Interviewer: The target is a ribbon-helix-helix domain-containing protein from Arenibaculum sp.

Target sequence: MTDPAREDGVRMPRSANPQSQVTRTVVVRGHRTSIRMESVFWHLIESISTTEGLGVDDLLSEIDARRGQLTLTAAVRVFAVTYFKDAPPPR

Starting nanobody, numbered sequentially like the target: QVQLQESGGGLVQPGGSLRLSCAASGSIDDAFVVGWYRQAPGKQREPVAISINERRTDYAEPVKGRFTISRDNAQNKVYLQMNSLKPEDTAVYYCWLLQEENLQFSWGQGTQVTVSS

Predicted starting complex, target first:
Amino acid sequence: MTDPAREDGVRMPRSANPQSQVTRTVVVRGHRTSIRMESVFWHLIESISTTEGLGVDDLLSEIDARRGQLTLTAAVRVFAVTYFKDAPPPR
Amino acid sequence: QVQLQESGGGLVQPGGSLRLSCAASGSIDDAFVVGWYRQAPGKQREPVAISINERRTDYAEPVKGRFTISRDNAQNKVYLQMNSLKPEDTAVYYCWLLQEENLQFSWGQGTQVTVSS
């Protein structure tokens, strides 16, 4: 079992260094592409994906469609920050 | 870019508690993400706790229910309350944060926690 050392019940980032650049190959609006960004932003995207019930590729496709003049990575970062800022504070 | 310095580590018996503090050199009002990680001797670094905009908090499974991350923006501090400490919690503990303006990361220097036996 290749996963026992990585228990997913808590959904912690893969890397302890949140600034580490992580490259993932994804499908964005029908095009296979590689996105390189900080590990913490991959964690944020995974969290949003789970909450919204959208696959990561579908979520990234929606972000890409609305990015305007931003690069995809910049749009992802802006989206992730905006998403969590719009949520009600925990009580 | 703020500078971070941890304190509150030390030697404690199993079952004991410690509260780690992480003092920032400036305002952390816009610290969008704050977290703690640890590194035990001979082991890889591992995440301990992460707080995303004070909305979502995630803990590593070995510490869930025992550790609590919190912050005091007025004092520019981040905390890790550690209860029911076990020998396997022995490590150097580091804080970090990400400020939303400029998406700037800051890192602490670490504080040693030793759970004796």

Designer: Every structure here, and every gain, loss or tie in binding, is computed rather than measured.

Interviewer: The first round is Ile28→Leu/Asn53→Ala. In the binder's CDR1, Ile28 has no steady contact; in CDR2, Asn53 touches the target's Phe84 and Lys85, hydrogen-bonding to the Phe84 backbone. How would this change the interaction?

Designer: It is predicted to strengthen it, so both substitutions stay. Leu28 makes no steady contact either. Ala53 keeps the packing without the hydrogen bond, while binder Arg56 gains one to target Ser47. Neither substitution can take sole credit.

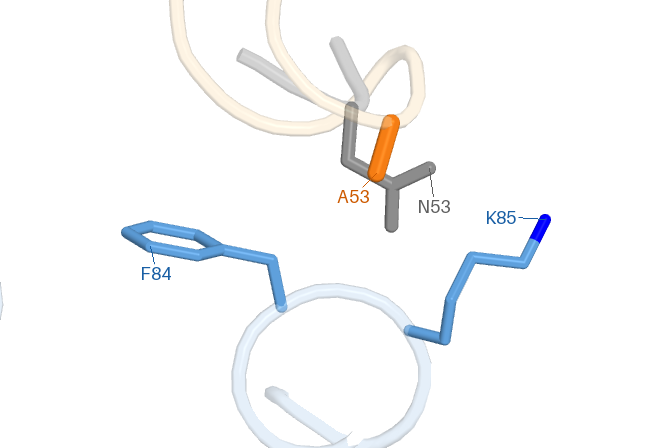
Asn53→Ala beside target Phe84 and Lys85, with the old side chain gray, the new orange and the target blue. These views use one predicted model apiece and draw its polar contacts as dashes; some don't hold up in repeat predictions, and the text doesn't count them.

Interviewer: In CDR2, Arg55 hydrogen-bonds to the target backbone at Lys85 and Ala87, and Asp58 to target His43. Estimate the effect of Arg55→Ile/Asp58→Phe.

Designer: It likely impairs binding severely, and we drop it. No reliable pose emerges. Neither new side chain can make those hydrogen bonds, which may explain it.

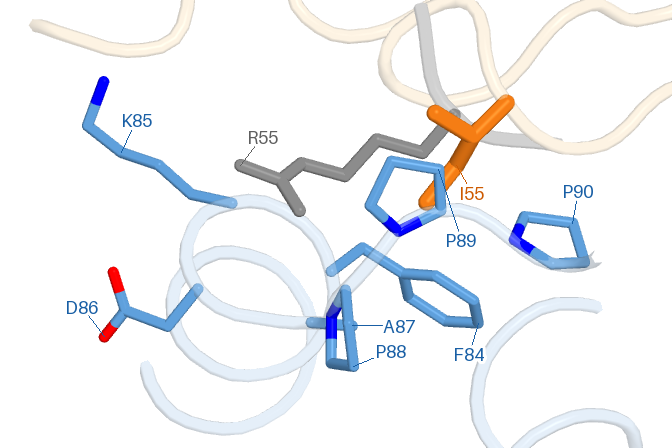
Arg55→Ile beside target residues Phe84 through Pro90.

Interviewer: Leu103 in CDR3 rests on the target's Phe41 and Arg77. Does the binder attach better after Leu103→Phe?

Designer: Yes, it is predicted to, and we keep it. Phe103 holds both contacts and adds target Val81. The larger ring probably covers this mostly hydrophobic helical surface more fully.

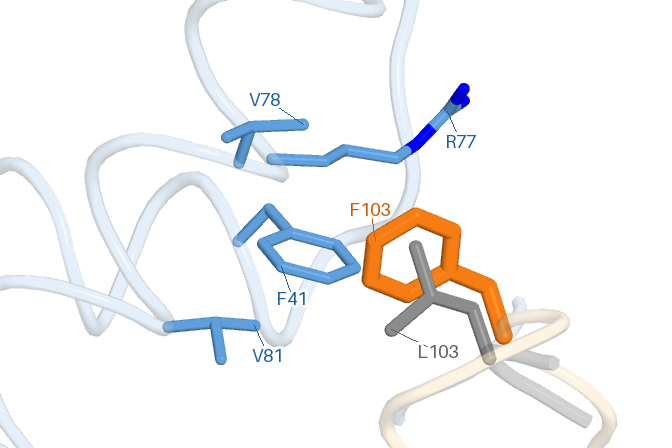
Leu103→Phe with target Phe41, Arg77 and Val81.

Interviewer: Ile52 in CDR2 sits against target Leu44 and Phe84. Does the Ile52→Val variant bind more tightly than the best design so far?

Designer: No, predicted binding is essentially unchanged, so Ile52 stays. Valine reaches both residues, suggesting the extra carbon contributes little.

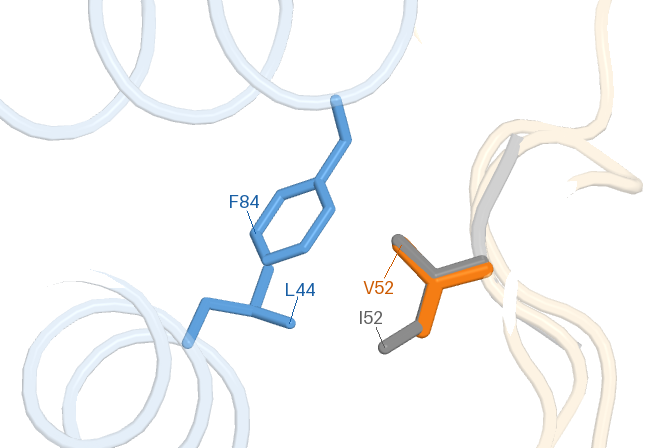
Ile52→Val with target Leu44 and Phe84.

Interviewer: Ala53 touches target Phe84 and Lys85, and Arg55 now hydrogen-bonds to their backbone. What would Ala53→Phe/Arg55→Lys do?

Designer: It would strengthen the modelled interaction, making this the best design so far. Phe53 adds target Val81. Lys55 bonds to the backbone of Phe84, Lys85 and Ala87 and lies against Ala87 and Pro89. Binder Glu61 also gains a salt bridge to target Arg11. The ring may extend hydrophobic packing while the amine caps the helix end, though their contributions can't be separated.

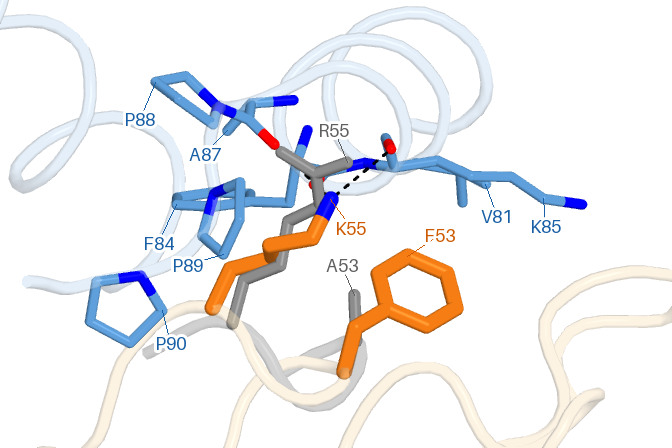
Ala53→Phe/Arg55→Lys with target Val81, Phe84, Lys85 and Ala87.

Interviewer: Take Lys55→Leu, replacing the lysine that makes those three backbone bonds. Does it improve, impair or maintain binding?

Designer: It likely impairs it, so lysine stays. Leucine still touches target Ala87 and Pro89 but makes no hydrogen bonds. Packing alone apparently can't replace them.

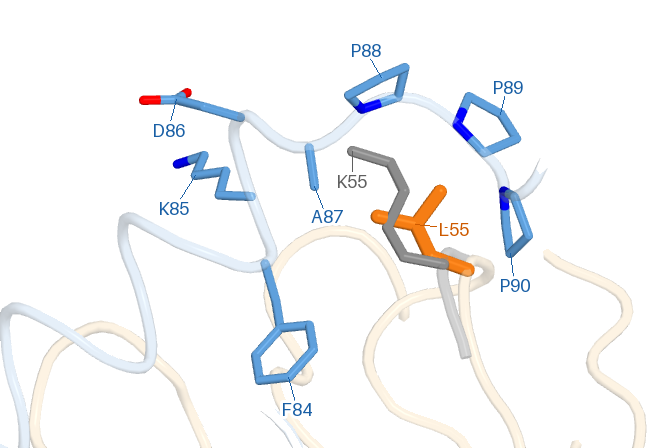
Lys55→Leu beside target residues Phe84 through Pro90.

Interviewer: Leu98 in CDR3 contacts target Phe41. Is attachment better after Leu98→Tyr?

Designer: No, it is predicted to be far poorer, and we keep leucine. Tyrosine still touches Phe41, so the contacts don't explain the drop. The ring may be too bulky.

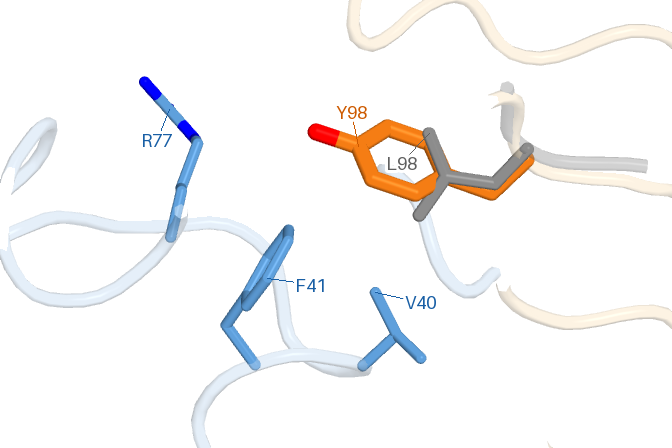
Leu98→Tyr with target Val40, Phe41 and Arg77.

Interviewer: Ile50 in CDR2 touches target Met12, and Phe105 in CDR3 spans target Pro18, Gln19, Glu38 and Val40. Does Ile50→Leu/Phe105→Tyr bind more tightly?

Designer: No, computed binding is about the same, and neither is adopted. Leu50 adds target Pro13, and Tyr105 keeps all four partners, probably because the ring is preserved.

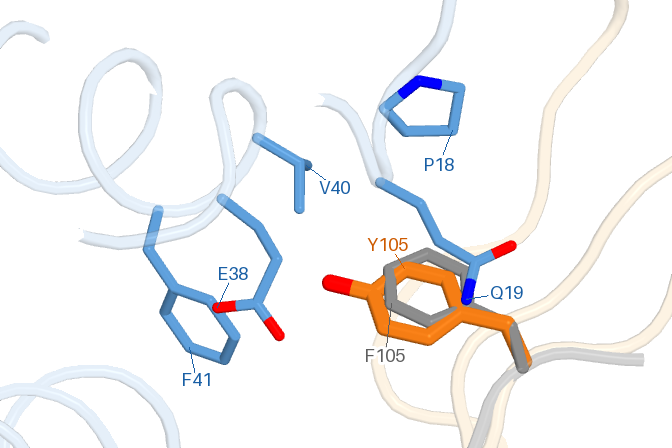
Phe105→Tyr with target Pro18, Gln19, Glu38 and Val40.

Interviewer: How would Leu98→Met/Phe105→Met affect things, replacing the leucine on target Phe41 and that same ring?

Designer: It is expected to weaken binding, so we discard it. Met98 adds target Val40, but Met105 loses Glu38 and Val40. A flexible chain may cover that surface less well than a ring, although either substitution could be responsible.

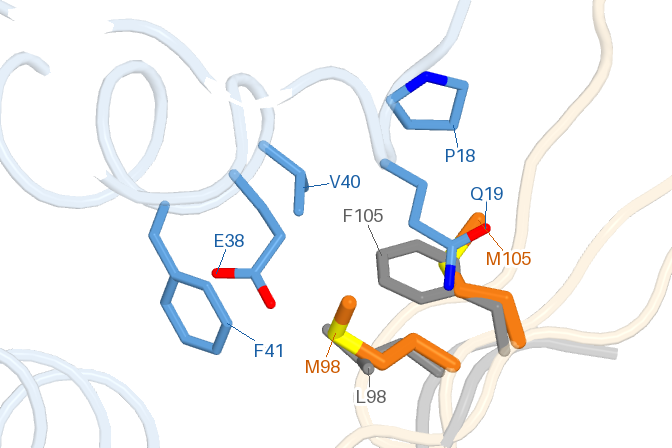
Leu98→Met/Phe105→Met with target Pro18, Glu38, Val40 and Phe41.

Interviewer: Phe53 lies on target Val81, Phe84 and Lys85, and Phe105 stretches from Pro18 to Val40. Your estimate for Phe53→Glu/Phe105→Leu?

Designer: It likely impairs binding heavily, and both rings stay. Glu53 forms a salt bridge with Lys85 but gives up Val81 and Phe84, while Leu105 retains only Pro18 and Gln19. The charge pair seemingly can't repay the lost packing.

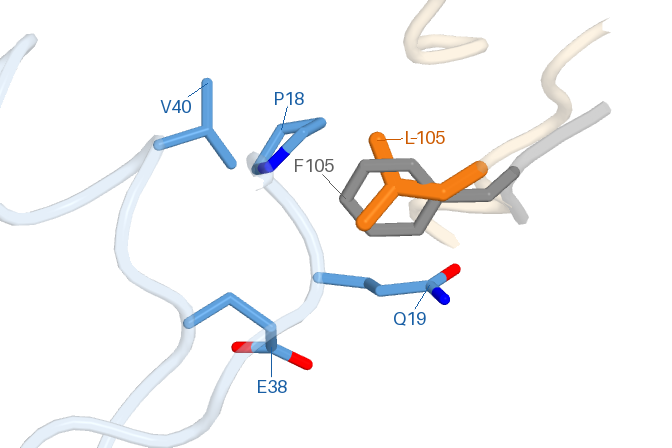
Phe105→Leu with target Pro18, Gln19, Glu38 and Val40.

Interviewer: Phe32 in CDR1 touches target Phe41, Leu44, Ala80, Val81 and Phe84. Does Phe32→Ile make the binder attach better?

Designer: No, about as before in the prediction, so Phe32 remains. Isoleucine reaches only Val81, and the contacts don't explain why that costs so little. A residue with many neighbours isn't necessarily essential.

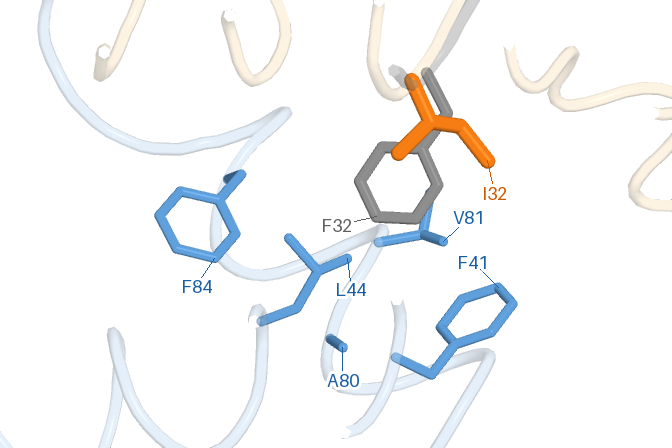
Phe32→Ile with target Phe41, Leu44, Ala80, Val81 and Phe84.

Interviewer: In CDR3, Glu100 touches target Val81 and forms a salt bridge with Lys85, while Phe103 covers Phe41, Arg77 and Val81. Is Glu100→Ile/Phe103→Gln a tighter binder?

Designer: No, predicted binding is weaker, so it is set aside. Ile100 only grazes Val81. Gln103 hydrogen-bonds to Arg77 but leaves Phe41 and Val81. That bond probably can't offset losing both the salt bridge and the ring.

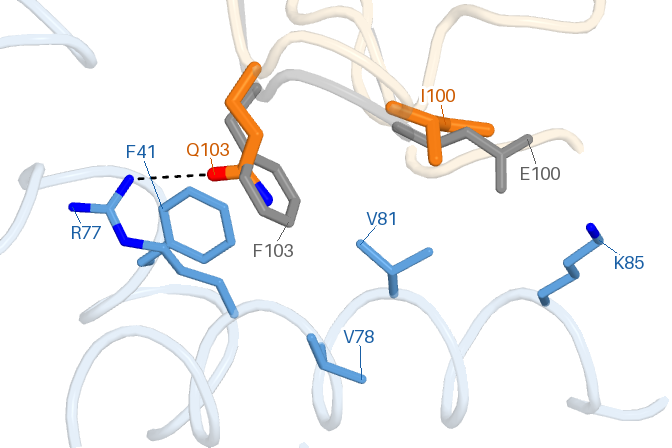
Glu100→Ile/Phe103→Gln with target Phe41, Arg77, Val81 and Lys85.

Interviewer: Back to the leucine against target Phe41. How would Leu98→Trp change the interaction?

Designer: It would weaken it greatly, by the prediction, and Leu98 stays. Tryptophan leaves Phe41 for target Glu38 and Val40. Together with tyrosine, this suggests there is little room for a large ring.

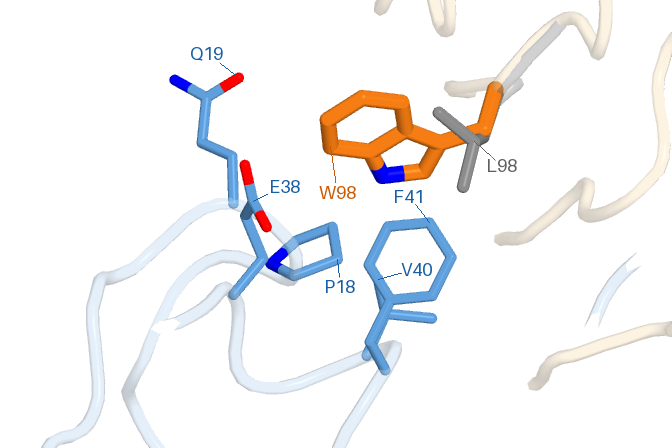
Leu98→Trp with target Glu38, Val40 and Phe41.

Interviewer: Estimate Phe53→Trp/Lys55→Asp, which replaces the ring on target Val81, Phe84 and Lys85 and the lysine bonded to the nearby backbone.

Designer: It likely impairs binding sharply, and neither is kept. Trp53 still packs against Phe84 and Lys85 and hydrogen-bonds to the Val81 backbone, but Asp55 has no lasting contact. I suspect the aspartate, though this pair doesn't isolate it.

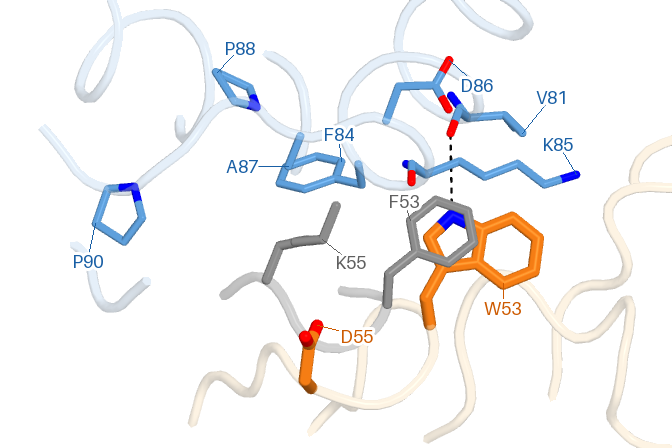
Phe53→Trp/Lys55→Asp with target Val81, Phe84, Lys85 and Ala87.

Interviewer: And Lys55→Glu alone, where lysine bonds to target Phe84, Lys85 and Ala87? Does that attach better?

Designer: No, it is predicted to attach much less well, so lysine stays. Glutamate finds no steady partner. Backbone carbonyls at a helix end favor a positive hydrogen-bond donor and probably repel an acid, which would explain why this costs more than leucine.

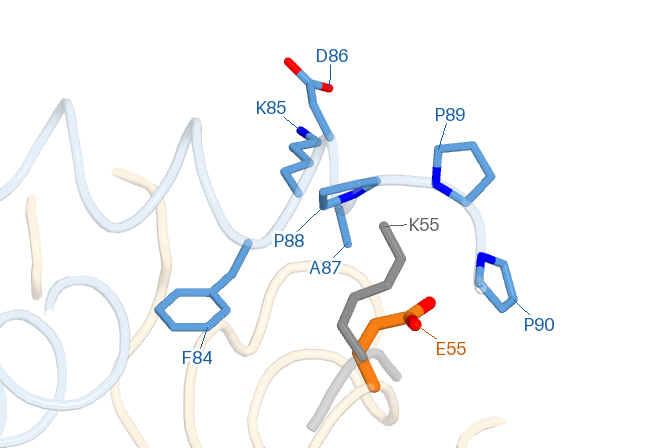
Lys55→Glu beside target residues Phe84 through Pro90.

Interviewer: Ile52 still rests on target Leu44 and Phe84. Does the Ile52→Leu variant bind more tightly?

Designer: No, modelled binding is far weaker, and we keep isoleucine. Leucine touches the same pair, so those contacts offer no explanation. Since valine is tolerated, the site may need branching next to the backbone, which leucine lacks.

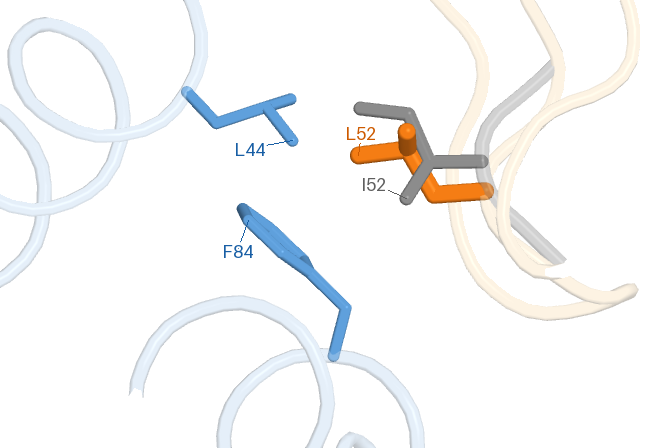
Ile52→Leu with target Leu44 and Phe84.

Interviewer: What would Lys55→Trp/Phe105→Leu do, replacing the backbone-bonding lysine and the ring across target Pro18, Gln19, Glu38 and Val40?

Designer: It is expected to weaken binding considerably, so we drop it. Trp55 lies on target Pro89 and Pro90 without the hydrogen bonds, and Leu105 again misses Glu38 and Val40. Both losses plausibly contribute.

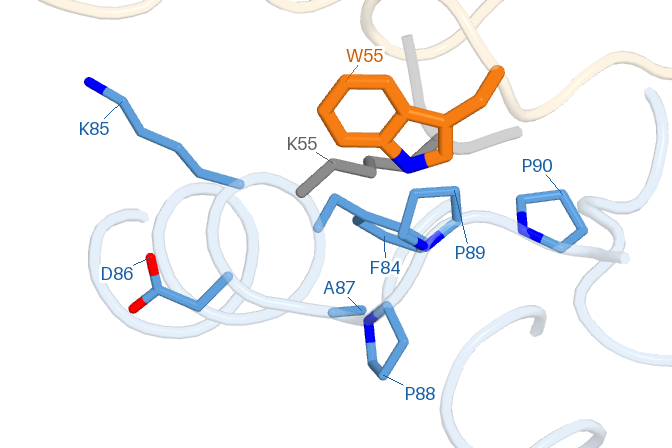
Lys55→Trp beside target residues Phe84 through Pro90.

Interviewer: Ile50 contacts target Met12, and Lys55 holds the backbone around Lys85. Does Ile50→Ser/Lys55→Val improve, impair or maintain binding?

Designer: It likely impairs it, and neither is carried forward. Ser50 has no stable contact, and Val55 only packs against target Phe84. Both side chains seem too short for their former partners, and valine's can't donate a hydrogen bond.

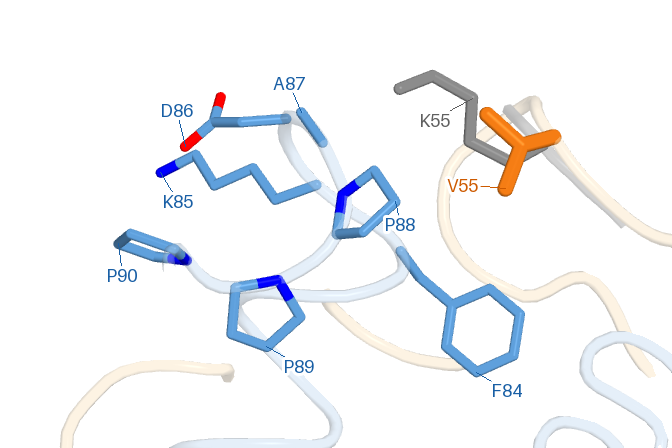
Lys55→Val beside target residues Phe84 through Pro90.

Interviewer: Ile52 meets target Leu44 and Phe84, and Phe103 meets Phe41, Arg77 and Val81. Is attachment better after Ile52→Glu/Phe103→Glu?

Designer: No, it is predicted to be far worse, and we discard it. The binder has no dependable pose, so contacts can't be read. Burying two acids against largely hydrophobic surface is probably costly, even with Arg77 nearby.

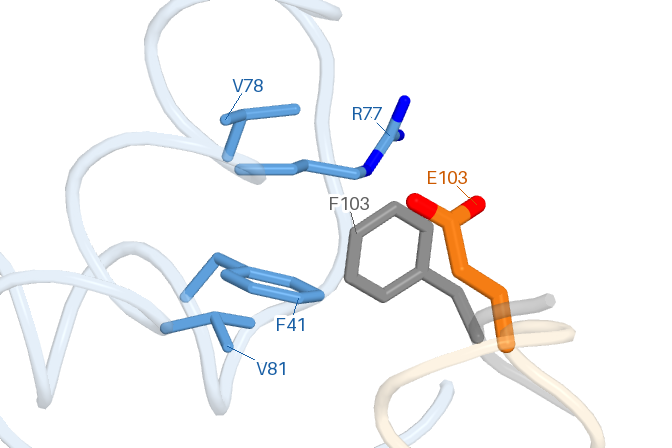
Phe103→Glu, overlaid on the earlier design's pose, with target Phe41, Arg77 and Val81.

Interviewer: Which design comes out best overall?

Designer: The one from round five, carrying Ile28→Leu/Asn53→Phe/Arg55→Lys/Leu103→Phe. It is predicted to bind far better than the start, with a confidently modelled interface.

Its sequence: QVQLQESGGGLVQPGGSLRLSCAASGSLDDAFVVGWYRQAPGKQREPVAISIFEKRTDYAEPVKGRFTISRDNAQNKVYLQMNSLKPEDTAVYYCWLLQEENFQFSWGQGTQVTVSS

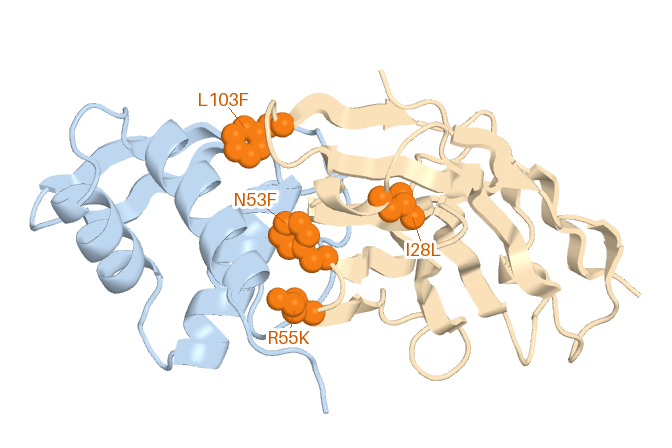
The whole final complex, target pale blue and binder pale orange, with side chains that differ from the start as orange spheres.

Interviewer: What does this target want from a binder?

Designer: The predictions favor well-fitted hydrophobic cover for the target's Phe41, Leu44, Val81 and Phe84. On the binder, that means phenylalanine at 103, leucine at 98, and isoleucine or valine at 52. Phenylalanine also suits 53, though it arrives with another substitution, while position 32 tolerates isoleucine.

They favor a long, positive donor at binder position 55, lysine in the best design, for the target backbone at Phe84, Lys85 and Ala87. An aromatic ring at 105 appears to suit the surface from target Pro18 to Val40, although that position is never changed alone.

They disfavor large rings at 98, leucine at 52, and acidic or hydrophobic residues at 55. Variants that trade hydrophobic packing for a new salt bridge or hydrogen bond, at 53 or 103, are also predicted to bind less well, though each carries a second substitution.